The binder covered a mostly helical face of UDP-glucose 4-epimerase, where tyrosines and small hydrophobic side chains lay among charged and polar ones. It was an 89-residue minibinder that met this surface with four strands and their loops. Every structure and outcome here was computed, so these are predictions of binding and not measurements.

Target sequence: MEIVGRGFLAGHLAGIADHHRDVVALAAGVSAAGDIPPEQYTRESKRLYEVLRHCEKTGKRLVFFSTASAGMYSVPDASPGREDGPVYPATPYGRHKLSLEAVVKSSDVEYLILRLSHVVGFHQPAHQLLPALVRQLVDGRIQVYRGAQRDLIDVEDVIKIVHTLLVDGRTRDVVNVASGHAPRIEDIVTHMEHLLDTRAEKSYVEASGAQPVSIDKLCRLVPPVYGLGFGPDYYRGVLDKYVHAYAHQPVTA

Starting binder: MKVEIFEIKLGNITSFIGIVFFDEEDNEILHVHIIFKNGKPVLFVIYDPPELKKKEIKKILREVLKQFLGEDEVDELLSQLKLIGLFEE

Co-folded model of the target and the binder:
Amino acid sequence: MEIVGRGFLAGHLAGIADHHRDVVALAAGVSAAGDIPPEQYTRESKRLYEVLRHCEKTGKRLVFFSTASAGMYSVPDASPGREDGPVYPATPYGRHKLSLEAVVKSSDVEYLILRLSHVVGFHQPAHQLLPALVRQLVDGRIQVYRGAQRDLIDVEDVIKIVHTLLVDGRTRDVVNVASGHAPRIEDIVTHMEHLLDTRAEKSYVEASGAQPVSIDKLCRLVPPVYGLGFGPDYYRGVLDKYVHAYAHQPVTA
Amino acid sequence: MKVEIFEIKLGNITSFIGIVFFDEEDNEILHVHIIFKNGKPVLFVIYDPPELKKKEIKKILREVLKQFLGEDEVDELLSQLKLIGLFEE
């Protein structure tokens, strides 16, 4: 696997790289959080153009990481977001990822588009959900988006899923890669306070909920996901594993 | 205002066109993708342009689109942007 990028996901993909020499993975992408500078969207777009040309010349397959977050599945009816269903990109991030999916689909390159939920693991950028929440709890003051929900998935489970899909030769397809359960931010924060043995001052902001992500296709294509413990309590196990790693880290930019 | 145009041909056909707009300080202020789906152009706007520059951007975007598309296609794409409130005039 040729890994394009040096970030969080790229680092974790390294462990399967030697198994997939016919694959290029674009892992230099924009990650969801806050206000993203316009030049970062353009940088990912230009990188995709270069990668598509490379894949065309070499005959290699592309893995493109898109999003299954609120930016893609922001629909009013709360039906689970499906790969074959409607998409409503309500944010610049969602519109960016959807436009790049369309670029990939319009190419003759063999591709796999993976729509990720909120991926959690070691070495996340400080602006992502888990490190940002830990920092606020350590600072003793946290902003809580009341009603907001976030589907969390362990990066190690993402890597297992990516590996299985690539071994099976899945191509020209879009797959949601998520746990299929989106706990409330309030429940995430409560569990994190328990793990950190702390109690932060809370400032509540009303927010719209996220559309749930359907994993019906994922379960069909990758039956071993039934052994990963996806369900209502999966996020607690993910938090148990990673929260303390960010409680003792220096603040990063 | 500067404009950079990226045209990517996969095989012998244009697959997509990227258009990037810069202000006088070389800051990127807009990125547009045009994707050909079933021979029809589809336009994606990633983020809203600065309000003071919307009219200038619309004029330039029209002239750039005319390089690749017929007049009816250009009018259709720009009317879709007006419908979603991006270029309200």

At the outset, the binder's Phe6, Ile8 and Phe16 gathered around the target's Tyr49, and its Ile46 and Tyr47 lay against the target's Tyr41. Each mutant was made from, and compared with, the best design so far, called the baseline.

The first mutant combined Phe6Glu, Ile8Trp, Gly11Asn and Thr14Ile, and was a better predicted binder. Glu6 kept the old phenylalanine's contact with the target's Tyr49 and formed a salt bridge to its Arg53. The larger Trp8 reached beyond target Tyr49 to Leu52 and Val103. Asn11 lost a backbone hydrogen bond to target Glu56, while position 14 stayed clear of the interface. No swap could be credited alone, and all four entered the baseline.

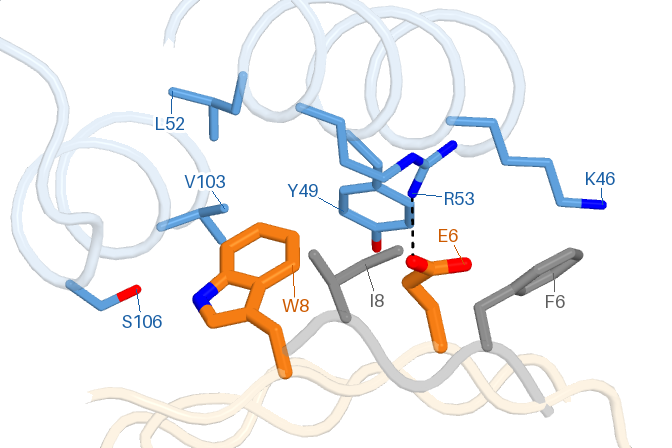
Ile8Trp and Phe6Glu near target Tyr49, Leu52 and Arg53, with old side chains gray, new ones orange and target residues blue. Throughout, dashed lines are the polar contacts of just the one model drawn; the text counts only contacts that most of the models share.

Phe16Tyr was expected to hurt binding badly. The phenylalanine had rested against the target's Tyr49 and Val103, and with tyrosine the complex could not be modelled reliably. The only addition was a hydroxyl, which suggested that this greasy spot lacked room or a hydrogen-bonding partner for it. Phe16 stayed.

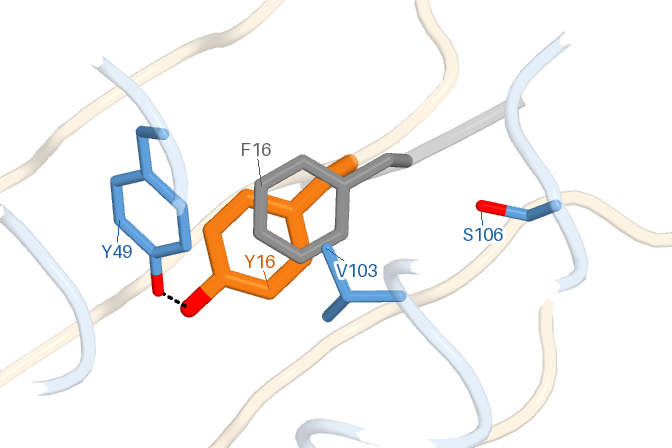
Phe16Tyr beside target Tyr49, Val103 and Ser106.

Glu28Trp, His33Tyr and Val45Tyr together made a far poorer predicted binder and were dropped. Glu28 had hydrogen-bonded to the target's Thr42, His33 had done so to its Tyr49 and Ser99, and Val45 had grazed its Arg95. Three larger rings may have crowded the interface, but the mutant's placement was too uncertain to tell.

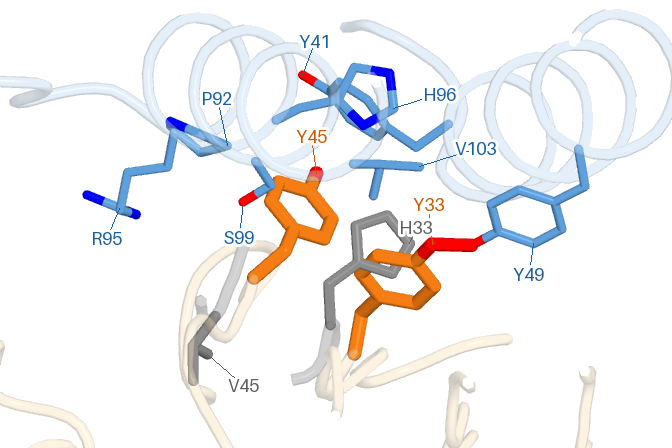
His33Tyr and Val45Tyr with target Tyr49, Arg95 and Ser99.

Ile46Ser was expected to help. This loop residue gave up contact with the target's Tyr41 and Pro92, but kept its backbone hydrogen bond to Arg95 and lay against both Arg95 and His96. A small polar side chain probably suited those polar neighbours better than a branched hydrophobic one. Ser46 joined the baseline.

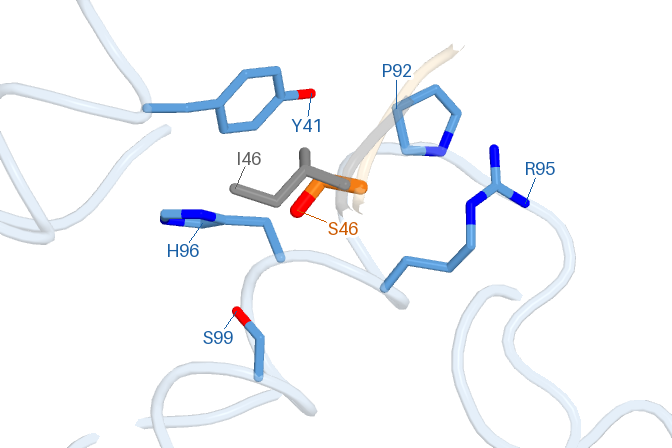
Ile46Ser among target Tyr41, Pro92, Arg95 and His96.

Phe44Met, on the fourth strand, also gave a better predicted binder and was kept. Methionine touched the same target residues as the ring had, namely Leu98, Ser99 and Ala102, so its own contacts did not explain the gain. Nearby, the binder's Ser46 acquired a hydrogen bond to the backbone of target His96, perhaps because the loop settled differently.

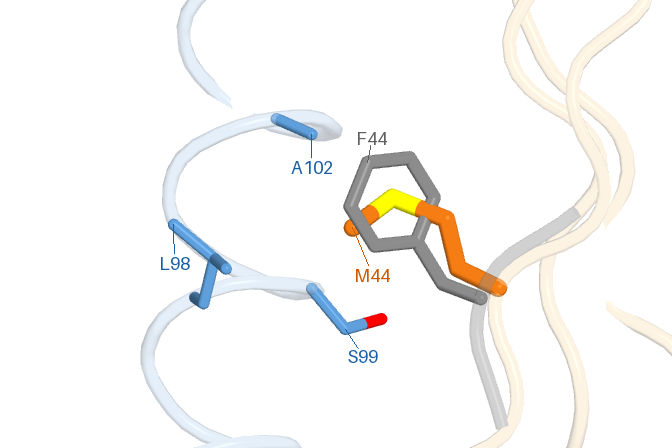
Phe44Met against target Leu98, Ser99 and Ala102.

With Trp8Glu, Glu28Asn and Ser46Gln, predicted binding fell sharply, and no dependable complex emerged. Trp8 had covered the target's Leu52, Arg53, Glu56 and Ser107, so a glutamate there meant less bulk and possible repulsion from Glu56. Glutamine may also have been too long for the serine's niche by target His96. The baseline stood.

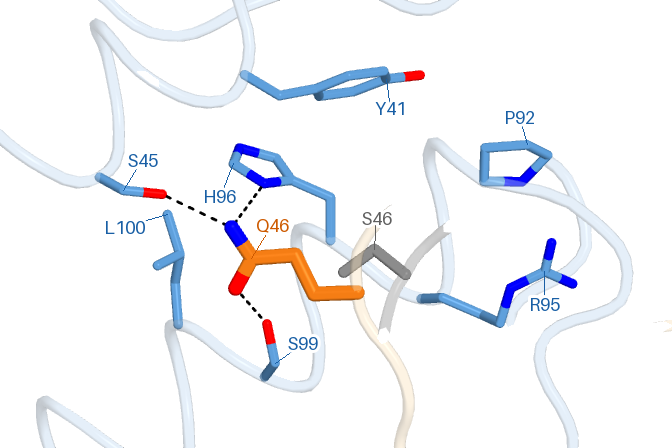
Ser46Gln near target Arg95, His96 and Ser99.

The combination of Glu4Asp, Phe16Gly and Tyr47Trp was a much poorer predicted binder, without a trustworthy position on the target. It shortened the acid that paired with target Lys46, removed the ring between Tyr49 and Val103, and enlarged the ring beside Pro38, Tyr41 and Pro92. Any of these could have done harm, and none was retained.

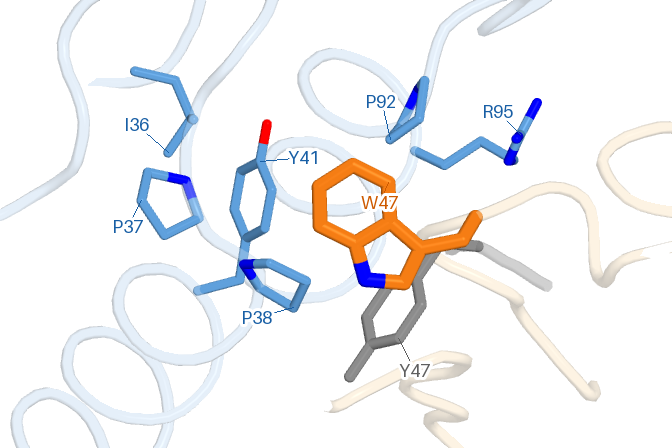
Tyr47Trp beside target Pro38, Tyr41 and Pro92.

Glu7Arg, Leu10His and Glu28Val were jointly expected to help. Glu28 had sat close to the like-charged Glu39 of the target, and valine removed that charge while still touching target Pro38, Glu39 and Thr42. His10 added a hydrogen bond to target Asp108, which leucine's side chain could not offer. Arg7 made no lasting contact, losing a backbone hydrogen bond to target Arg53. Relief of repulsion and the new bond were both plausible causes, and all three swaps went forward.

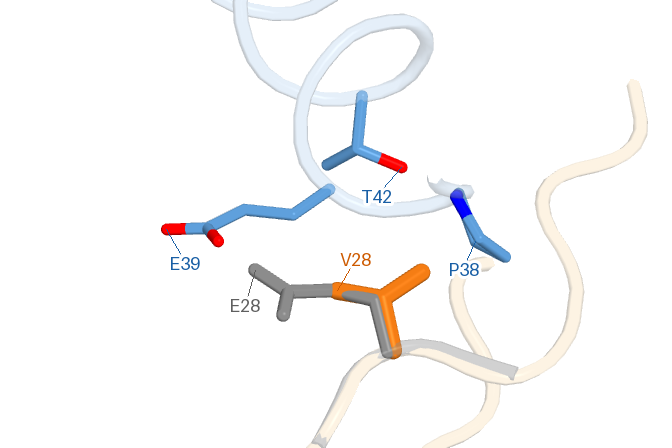
Glu28Val with target Pro38, Glu39 and Thr42.

Ile5Ala, His31Phe and Gly70Thr were expected to hurt considerably, and were set aside. His31 had hydrogen-bonded to the target's Thr42 and Tyr49, whereas phenylalanine touched both but could bond to neither. That loss was a likely cause, although the other two swaps, away from the interface, might have disturbed the binder's fold.

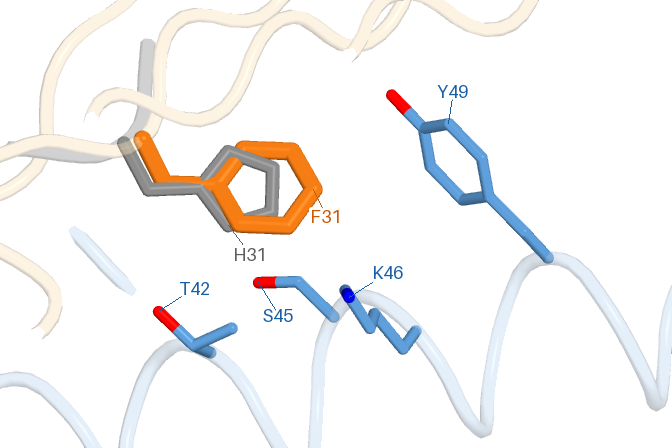
His31Phe among target Thr42, Ser45 and Tyr49.

Ser15Gln left predicted binding about the same. Serine had simply touched the target's Ser106, while glutamine hydrogen-bonded to that residue's backbone and to Asp108. Meanwhile the binder's Trp8 lost contact with target Tyr49. New hydrogen bonds often gain little because they replace bonds to water, which may have applied here. The baseline kept Ser15.

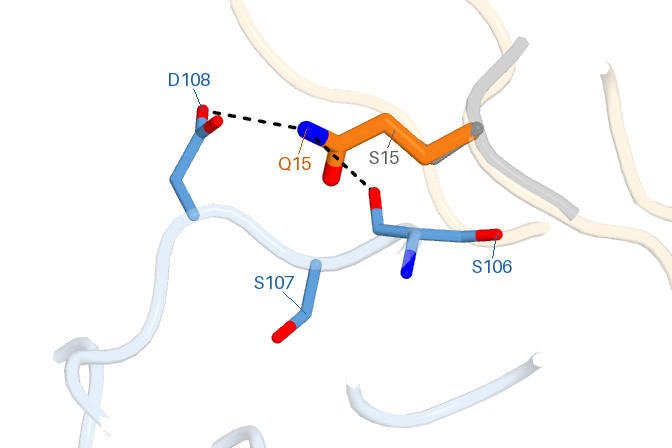
Ser15Gln near target Ser106, Ser107 and Asp108.

Trp8Tyr, Val20Thr and Met44Tyr produced a better predicted binder, which became the baseline. Tyr8 retained the target's Arg53 but let go of Tyr49 and Leu52, and Thr20 only brushed the Thr42 that valine had leaned on. Tyr44 lay over target Ser99 and Ala102, where methionine had most recently met Leu98 and Ser99. The binder's Glu6 also moved its salt bridge from target Arg53 to Lys46. These shifts offered no clear reason for the improvement.

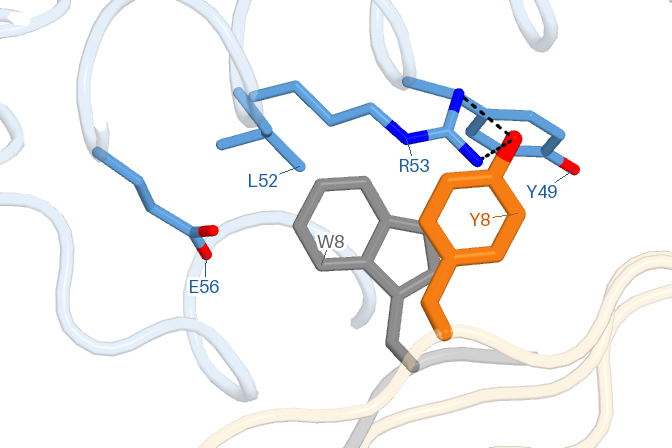
Trp8Tyr beside target Tyr49, Leu52 and Arg53.

Val28Leu, Tyr44Thr and Leu86Glu yielded a far poorer predicted binder and were discarded. Leu28 traded the target's Glu39 for Thr42, Thr44 hydrogen-bonded to its Ser99 but no longer reached Ala102, and Glu86 lost a faint contact with its Arg95. The binder's His31 and Ser46 also lost their hydrogen bonds to target Thr42 and Arg95, respectively, so the damage may have extended beyond the swapped sites.

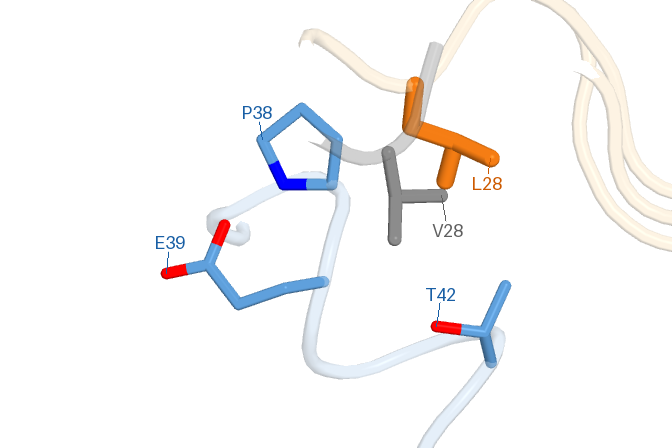
Val28Leu with target Pro38, Glu39 and Thr42.

Phe16Val on its own was expected to hurt severely. Valine still touched the target's Val103 but fell short of Tyr49, and the binder's His31 lost its hydrogen bond to target Thr42. Alongside the tyrosine result, this implied that the site needed both the reach of a ring and a nonpolar tip. Phe16 remained.

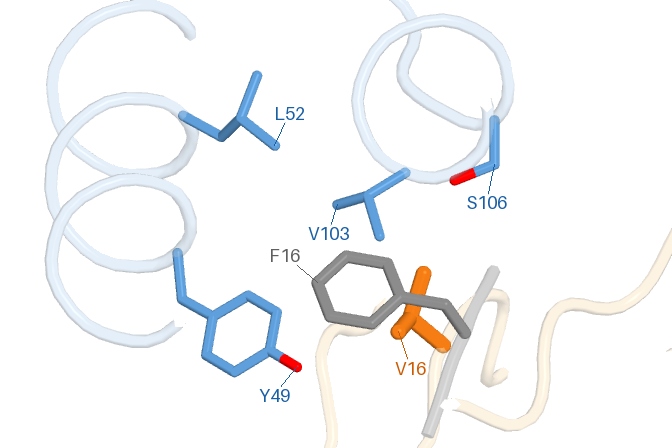
Phe16Val near target Tyr49, Leu52 and Val103.

A mutant carrying Tyr8Glu, Phe16Met, Asn27Ser and His33Ile was a much poorer predicted binder, and could not be placed with confidence. It removed the ring on target Arg53 and both rings spanning target Tyr49 and Val103, including the histidine that hydrogen-bonded to Tyr49. Asn27 had only skimmed target Glu39. The blame could not be divided, and the baseline was unchanged.

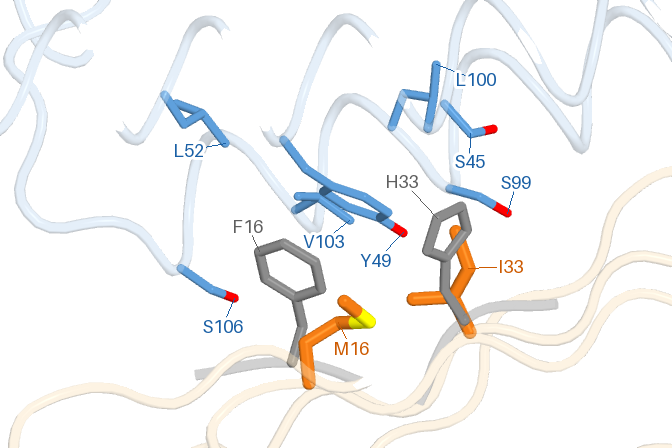
His33Ile and Phe16Met around target Tyr49, Ser99 and Val103.

Tyr8His, Val28Thr and Ser46Ile lowered predicted binding greatly and were not adopted. His8 touched the target's Tyr49 instead of Arg53, while Thr28 kept valine's partners. Ile46 held the backbone bond to target Arg95 but lost serine's bond to the His96 backbone, and the binder's His31 lost its bond to target Thr42. The result agreed with the earlier preference for serine at 46, without isolating it.

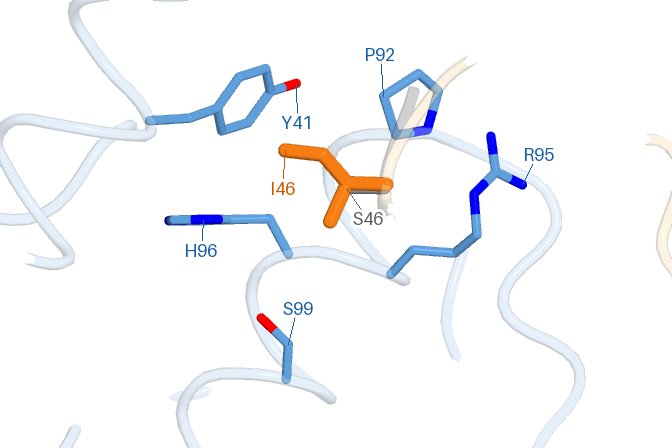
Ser46Ile among target Tyr41, Arg95 and His96.

Glu6Ile, Phe16Ile, Val28Ala and His33Phe were expected to hurt heavily, and left the binding arrangement unresolved. The new side chains could supply neither Glu6's salt bridge to target Lys46 nor His33's hydrogen bond to target Tyr49. Phe16's ring was gone too, and alanine offered less surface to target Pro38. Those losses plausibly outweighed any added hydrophobicity, and the baseline held.

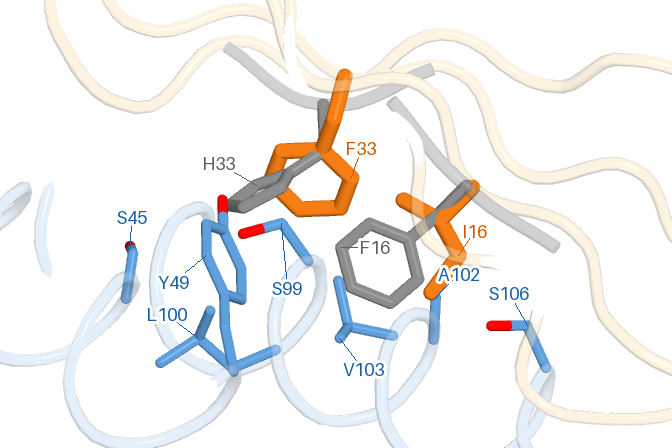
His33Phe and Phe16Ile, overlaid on the baseline's pose, with target Tyr49, Ser99 and Val103.

The best design overall was therefore the one that gained Trp8Tyr, Val20Thr and Met44Tyr. It was a far better predicted binder than the starting design, with a confidently modelled interface. Its other differences from the start were Glu6, Arg7, His10, Asn11, Ile14, Val28 and Ser46.

Final binder: MKVEIERYKHNNIISFIGITFFDEEDNVILHVHIIFKNGKPVLYVSYDPPELKKKEIKKILREVLKQFLGEDEVDELLSQLKLIGLFEE

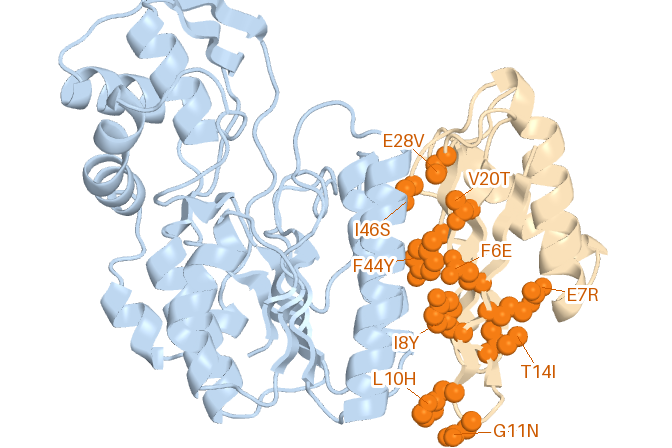
The final complex, with the target pale blue, the binder pale orange and side chains that differ from the start as orange spheres.

For this target, the predictions most clearly favored phenylalanine at binder position 16, spanning target Tyr49 and Val103, and a small polar serine at 46, beside target Arg95 and His96. With less certainty, since these positions changed only in groups, they favored histidines at 31 and 33 to hydrogen-bond with target Tyr49, glutamates at 4 and 6 facing target Lys46, and a large aromatic at 8 against target Arg53. The same caution applied to histidine at 10 by target Asp108, valine at 28 by target Glu39, and tyrosine at 47 against target Pro38, Tyr41 and Pro92. Position 44 accepted methionine or tyrosine over target Ser99, and the unvaried Ile35 covered target Ala102 and Val103. The predictions argued against shrinking Phe16 or giving it a hydroxyl and, more tentatively, against trading away the histidines' hydrogen bonds, lengthening Ser46 or placing an acid close to target Glu39.